User: A glutamate on one of the target's helices is modelled between two arginines of a nanobody. The target is a CXXX repeat peptide modification system protein from Bacillota, possibly a single domain.

Target: MSNEKVGIVSEQEKDEILNLYERKTALQELFSSLPCLNNDIAEIELIYEKIVADLGKTTVKLEHWWSEKARKYTWKSSANGSWKIDFNTNEIFLIKVE

Starting nanobody, numbered sequentially: QVQLQESGGGLVQAGGSLRLSCAASEHNFRILLMGWFRQAPGKEREFVAAIFASGPATYYADSVKGRFTISRDNAKRTQYLQMSSLKPEDTAVYYCAAVARRRYNPELDAFLYWGQGTQVTVSS

This is the structural model for those sequences.
């Protein structure tokens, strides 16, 4: 596995994607908490549908962010690799299986 | 560790109102979502309401929609549950909950944390 710096994003751009990851994580934790509480079936259906819809929207925004920034900055890519962001430095790394 | 402290519980007559508060102590944690669950005697704990720390999204159980309002004050790291038109069925221990992560966590792992609970009793 190798780890190559391929770019950097602005503080604003970093905050955008950080917010999206945080929203996704919070929705996943909320979703996981509901079955353990035995809410009535009708109530469970409404809240589940809203959470799933919001997760879907968040996932689309995450995919769009990565696609848009990769195109904007023309980051190096690899068929056996993926991009990761360092939220402390705003740096983009290409992670490849060796 | 995130520590959650509830306040505002008590005894109230049916039709009355109470306001619950929950403050999160910060030891390098970022709050993502805060909410309330409740557990009545002999019943499983159930979801009541939740609010994102950022943005306007709120979630309510159908049994409290229109009667309860959740709000937040991010500067104080505090959430509030305004309960109105209280019914005996609302009698329960109310637990503050928060989804939080360490501020400098490269993996962005977040976890659900629970308060100790505050008793709300609605007399007929």
């Amino acid at each position: 596995m190798s780890n190559e710096k391929v770019g950097i994003v602005s503080e604003q751009e970093k905050d955008e994607i950080l917010n999206l990851y945080e929203r996704k994580t919070a929705l996943q934790e909320l979703f996981s908490s509901l079955p353990c509480l035995n809410n009535d079936i009708a109530e469970i259906e409404l809240i589940y549908e809203k959470i799933v819809a919001d997760l879907g929207k968040t996932t689309v925004k995450l995919e769009h962010w990565w696609s848009e920034k990769a195109r904007k900055y023309t980051w190096k890519s690899s068929a056996n690799g993926s991009w990761k962001i360092d939220f402390n430095t705003n740096e983009i790394f290409l992670i490849k299986v060796e | 560790q995130v520590q959650l402290q509830e306040s505002g519980g008590g005894l109230v007559q049916a039709g009355g109102s109470l306001r619950l508060s929950c403050a999160a102590s910060e030891h390098n944690f970022r709050i993502l979502l805060m909410g309330w669950f409740r557990q009545a005697p002999g019943k499983e704990r159930e979801f009541v309401a939740a609010i994102f720390a950022s943005g306007p999204a709120t979630y309510y159980a159908d049994s409290v929609k229109g009667r309860f309002t959740i709000s937040r004050d991010n500067a104080k790291r505090t959430q509030y549950l305004q309960m109105s038109s209280l019914k005996p069925e609302d009698t329960a221990v109310y637990y503050c909950a928060a989804v939080a992560r360490r501020r400098y966590n490269p993996e962005l792992d977040a976890f659900l944390y629970w308060g100790q609970g505050t008793q709300v009793t609605v007399s007929s």

What evidence is there for how they interact?

Reply: All structures and binding changes here are computed, with none measured in a lab. Each trial is compared with the baseline, the best design so far.

User: Binder Leu32, in CDR1, packs against that glutamate, target Glu22. Would L32H help or hurt?

Reply: It is predicted to hurt badly, leaving no reliable binding pose. A polar ring may fit poorly where leucine lies along the glutamate.

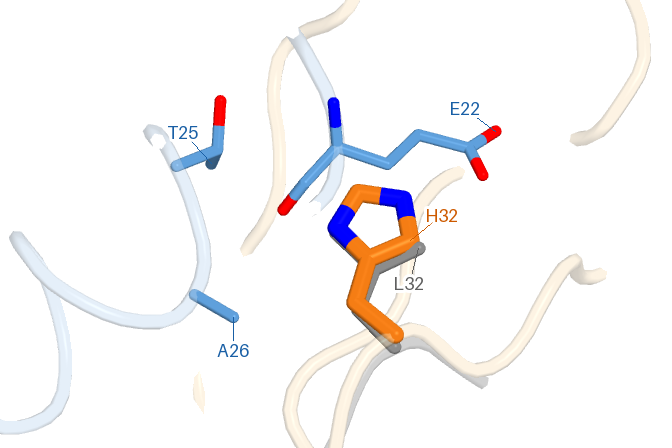
L32H beside target Glu22, Thr25 and Ala26, with the old side chain gray, the new one orange and target residues blue. Here and below, any dashes link polar atoms that lie close in one sampled model; the description keeps to bonds found in a majority of the models.

User: Binder Phe52, in CDR2, rests on target Arg23, Ala26 and Leu27. Does F52L bind more tightly or more loosely?

Reply: Neither; predicted binding is about the same. Leucine keeps Arg23 and Leu27 but loses Ala26, suggesting the aromatic ring is dispensable.

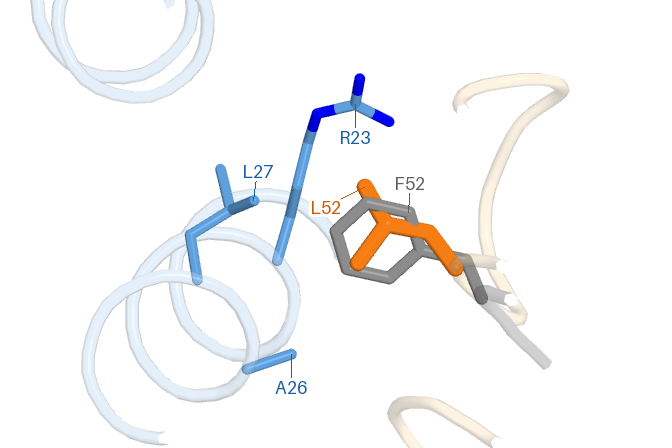
F52L with target Arg23, Ala26 and Leu27.

User: Classify the effect on binding of F52M, at that same spot.

Reply: Increased, by prediction, so it becomes the baseline. Methionine packs on target Arg23 and Ala26, releasing Leu27. As with leucine, binder Leu32 gains target Thr25 and binder Leu33 gains target Leu30, but now binder Ala50 also reaches Leu30. A flexible chain may let its neighbours settle closer.

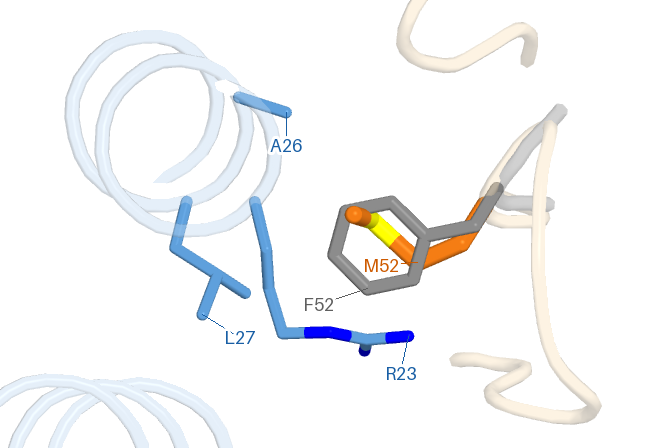
F52M with target Arg23, Ala26 and Leu27.

User: Binder Leu33 and Ala50 share target Leu30, and Leu33 also touches Ala26. Binder Tyr59 covers target Leu27, Leu30, Ile47, Lys50 and Ile51 and hydrogen-bonds to Asp54. Does L33V/A50S/Y59F gain affinity?

Reply: No, predicted affinity falls sharply, and no dependable pose emerges. A shorter side chain, added polarity and the lost tyrosine hydroxyl could each contribute.

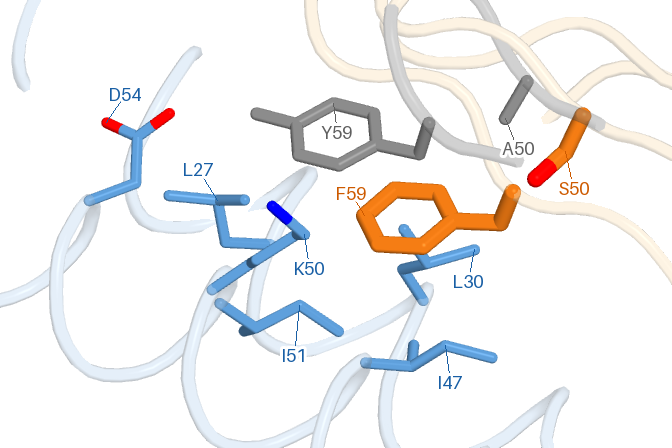
Y59F and A50S with target Leu27, Leu30, Ile47, Lys50, Ile51 and Asp54.

User: Binder Arg30, in CDR1, forms a salt bridge with target Glu22. In CDR3, Arg102 has no stable partner and Pro106 grazes target Asn88. Should R30E/R102P/P106S be avoided?

Reply: Yes, predicted binding drops steeply, with no trustworthy pose. Placing an acid opposite Glu22 is a plausible cause, though the substitutions are not separated.

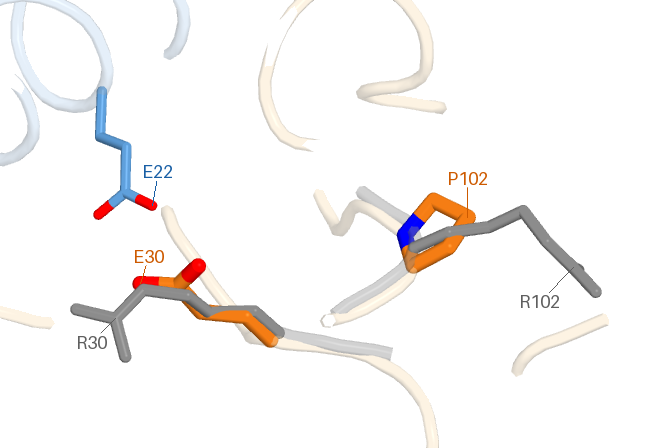
R30E and R102P near target Glu22, overlaid on the earlier design's pose.

User: Would L33D help or hurt, where binder Leu33 meets target Ala26 and Leu30?

Reply: The prediction is that it hurts greatly, and the pose becomes uncertain. Burying a charge against nonpolar side chains is probably costly.

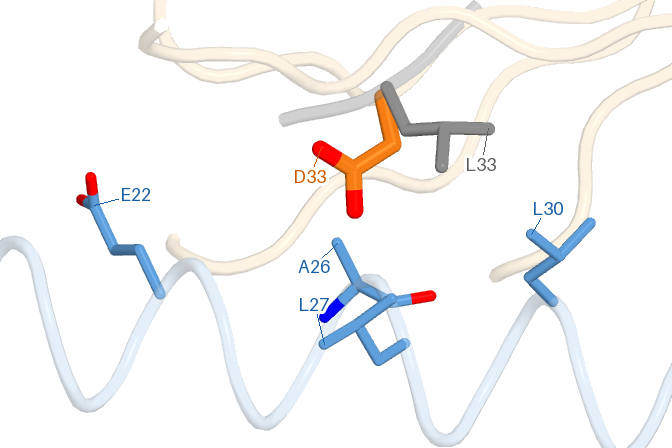
L33D near target Glu22, Ala26, Leu27 and Leu30, overlaid on the earlier design's pose.

User: Binder Arg30 pairs with target Glu22, Met52 touches target Arg23 and Ala26, and Leu108, in CDR3, touches target Leu18 and Phe87. Is R30Y/M52Y/L108V tighter or looser?

Reply: Far looser, as modelled, without a credible pose. Losing the salt bridge or crowding position 52 might explain it, but neither is isolated.

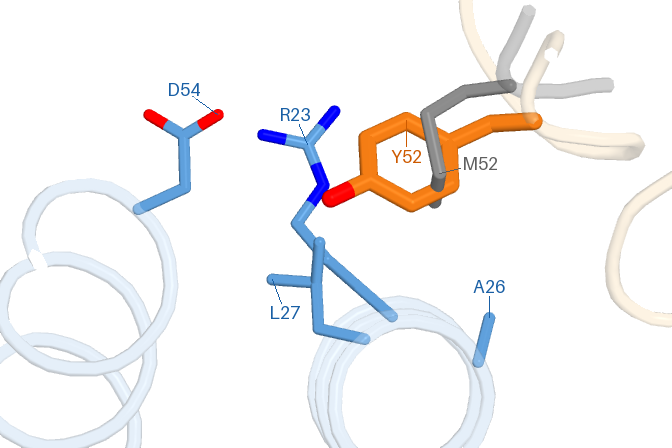
M52Y with target Arg23, Ala26, Leu27 and Asp54.

User: Classify L33A, which shortens the binder leucine lying on target Ala26 and Leu30.

Reply: Predicted binding is decreased. Alanine only brushes Ala26, probably leaving a gap. Binder Met52 trades target Arg23 for Leu27, and binder Ser54 loses its hydrogen bond to target Asn19.

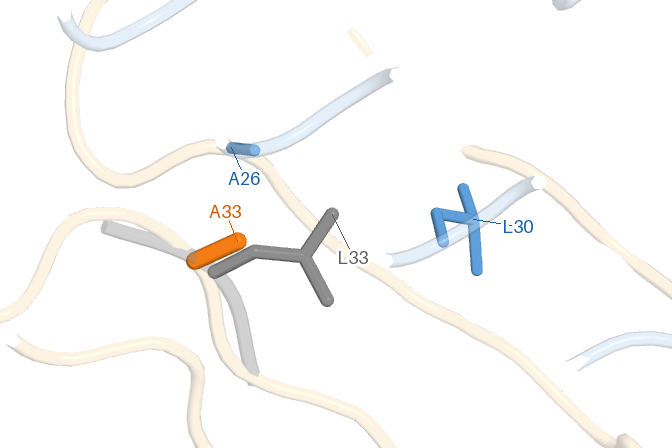
L33A with target Ala26 and Leu30.

User: Is L33F, against the same Ala26 and Leu30, a gain-of-affinity substitution?

Reply: No, computed affinity is much lower and no convincing pose remains. The ring is probably too bulky, so this spot seems to need leucine's size as well as its hydrophobicity.

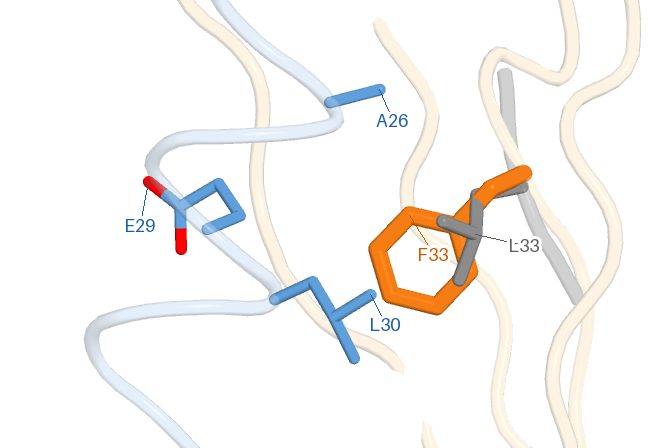
L33F with target Ala26, Glu29 and Leu30.

User: Should L33P/Y59M/P106T be avoided? It replaces the same binder leucine, the tyrosine spanning target Leu27 to Asp54, and the proline near target Asn88.

Reply: Yes, a large loss of binding is expected, with the pose unresolved. Proline may distort CDR1, and methionine lacks tyrosine's broad face and hydroxyl, but their shares are unknown.

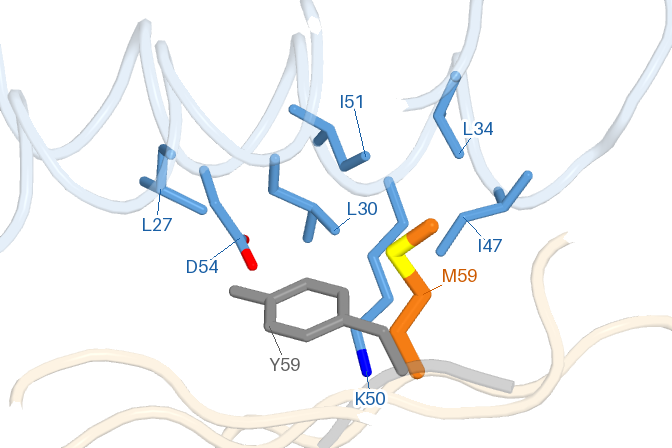
Y59M near target Leu27, Leu30, Ile47, Lys50, Ile51 and Asp54, overlaid on the earlier design's pose.

User: Would R30D alone help or hurt, given binder Arg30's salt bridge to target Glu22?

Reply: It is predicted to hurt severely, yielding no firm pose. Aspartate cannot form that bridge and likely repels Glu22. Every variant lacking this arginine fares poorly, consistent with a need for positive charge.

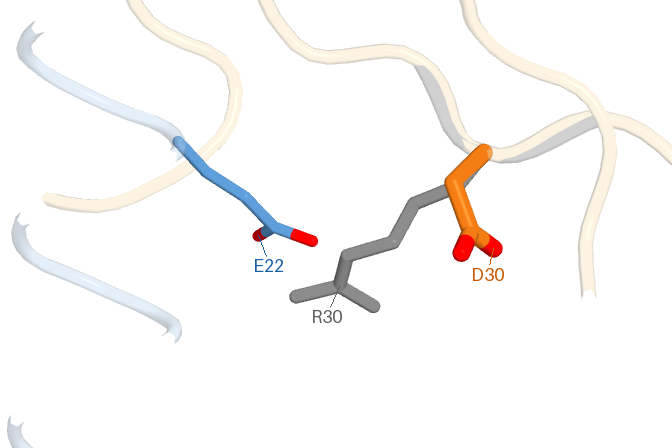
R30D near target Glu22, overlaid on the earlier design's pose.

User: Binder Ala57, in CDR2, just reaches target Arg23. Is A57Q tighter or looser?

Reply: Neither; it is expected to bind about as well. Glutamine only skims target Arg23 and Asp54. Elsewhere, binder Asp62 gains target Glu43, while binder Phe37 loses target Ser33 and binder Tyr59 loses target Ile47, perhaps an even trade.

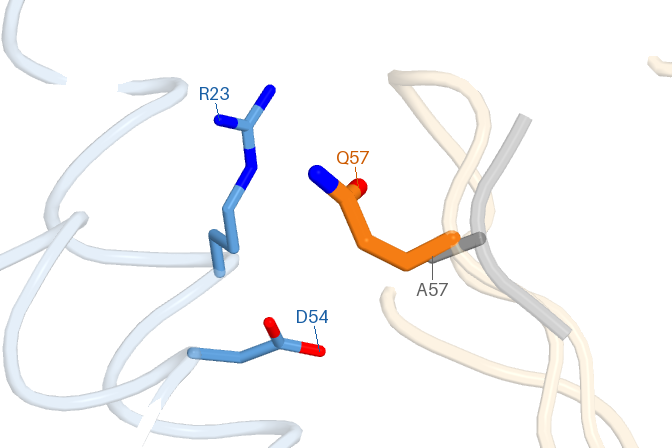
A57Q with target Arg23 and Asp54.

User: In the binder's CDR3, Pro106 grazes target Asn88, Leu108 packs on target Leu18 and Phe87, and Ala110 lightly touches target Thr25 and Glu29. Classify P106S/L108V/A110G.

Reply: Predicted binding is increased, and all three join F52M in the baseline. Ser106 makes a backbone-to-backbone hydrogen bond with target Phe87, Val108 packs on target Tyr21, Glu22, Thr25 and Phe87, and Gly110 keeps alanine's light contacts. Binder Tyr104 gains a backbone hydrogen bond to target Asn88, and binder Arg101 packs on Glu22.

Replacing proline frees a backbone NH, and smaller side chains may let the loop sit closer, though no single substitution can be credited. P106S and L108V each appear in earlier losing combinations, which shows how little a group reveals about one member.

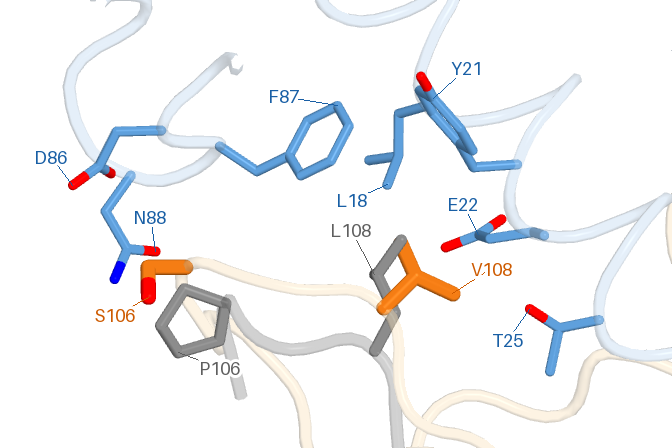
L108V and P106S with target Leu18, Tyr21, Glu22, Thr25, Phe87 and Asn88.

User: Binder Leu112, in CDR3, makes faint contact with target Glu29 and Ser33. Is L112K a gain-of-affinity substitution?

Reply: No, modelled affinity drops heavily. Lysine finds no lasting partner. Binder Phe111 now packs on target Leu30 and Ser33, while binder Leu33, Ala50 and Thr58 lose target Ala26, Leu30 and Lys50, respectively. Phe111 may be disturbing the central packing.

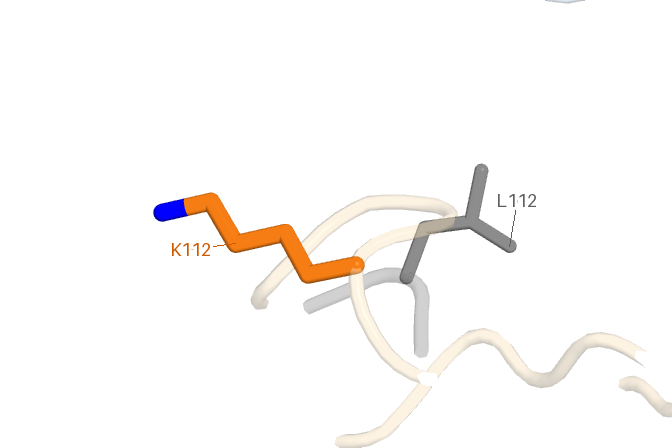
L112K, with the old binder overlaid on the new pose and no target residue close enough to draw.

User: Binder Asn105, in CDR3, brushes target Phe87 and Asn88. Should N105S be avoided?

Reply: Not necessarily; it is predicted to be neutral. Serine still grazes Asn88, and this side chain probably contributes little.

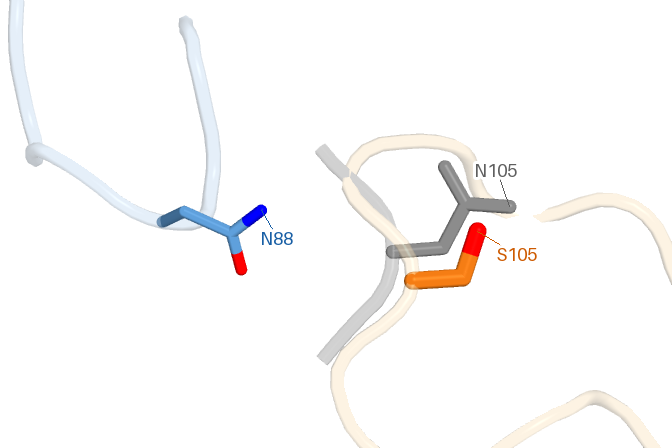
N105S with target Asn88.

User: Binder Ala57 now has no consistent contact, Tyr104 has its backbone bond to target Asn88, and Leu112 lies near target Glu29 and Ser33. Would A57T/Y104D/L112K help or hurt?

Reply: By prediction it hurts greatly, and the pose shifts. Thr57 packs on and hydrogen-bonds to target Arg23, but neither Asp104 nor Lys112 holds a contact. Binder Phe111 again meets target Leu30 and Ser33, so L112K may be responsible, though losing the Asn88 bond could matter too.

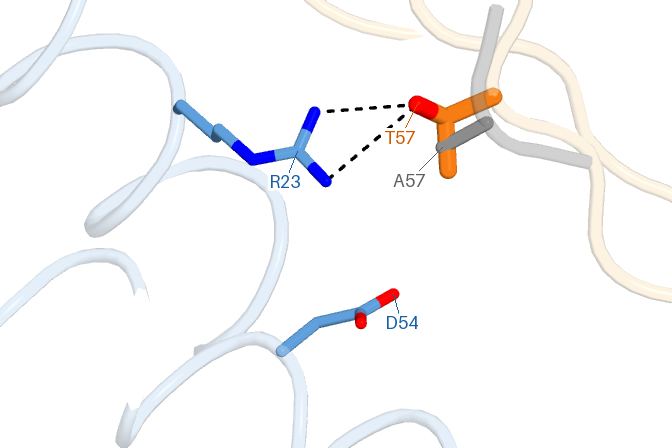
A57T with target Arg23 and Asp54.

User: Binder Asp109 and Phe111 have no regular target contacts, and Leu112 still grazes target Glu29 and Ser33. Is D109S/F111G/L112K tighter or looser?

Reply: Neither; predicted binding is about level, so the baseline stays. Ser109 and Gly111 make no stable contacts, but Lys112 now forms a salt bridge with target Glu29 and a hydrogen bond to target Ser32. Removing the Phe111 ring may make lysine tolerable, although D109S could also play a part.

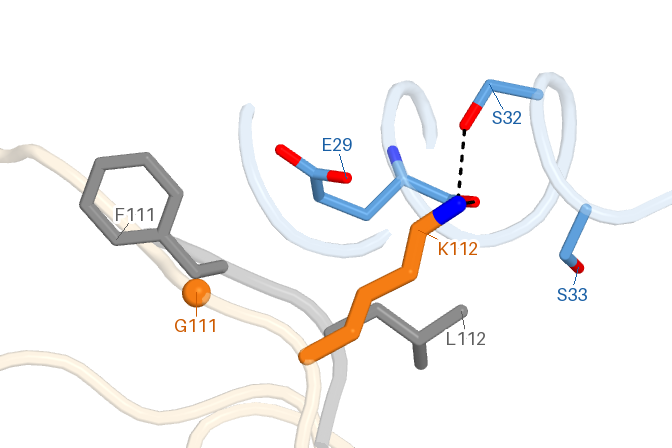
L112K and F111G with target Glu29, Ser32 and Ser33.

User: Which design is best overall, and what does this target want?

Reply: F52M/P106S/L108V/A110G is predicted to bind better than the start, with moderate confidence in its interface.

Final sequence: QVQLQESGGGLVQAGGSLRLSCAASEHNFRILLMGWFRQAPGKEREFVAAIMASGPATYYADSVKGRFTISRDNAKRTQYLQMSSLKPEDTAVYYCAAVARRRYNSEVDGFLYWGQGTQVTVSS

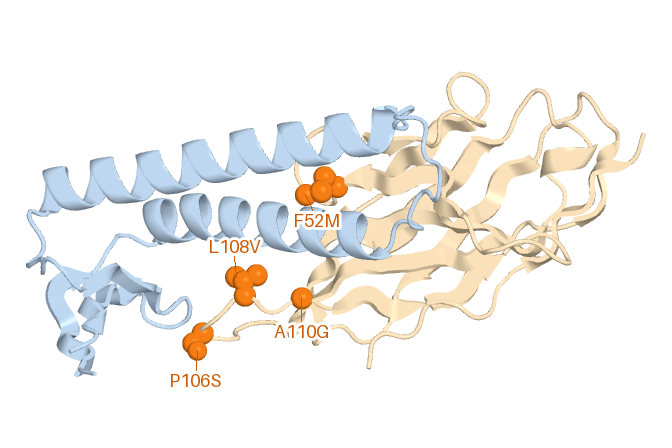
The final complex, with the target pale blue, the binder pale orange and side chains that differ from the start as orange spheres.

The predictions favor positive charge at target Glu22, supplied by binder Arg30 and Arg101, with Leu32 packed alongside. On the nonpolar surface around target Ala26 and Leu30, they favor leucine at binder position 33 and flexible methionine at 52. Binder Phe47 and Tyr59 extend that packing to target Ile47, and Tyr59 bonds to Asp54, though neither is tested alone.

Near target Tyr21, Phe87 and Asn88, the favored CDR3 combines a compact Val108 and Gly110 with backbone hydrogen bonds from positions 104 and 106, plus a salt bridge from binder Glu107 to target Lys84.

The predictions disfavor an acid at binder position 30, histidine at 32, a smaller, bulkier or charged residue at 33, and lysine at 112 while Asp109 and Phe111 remain.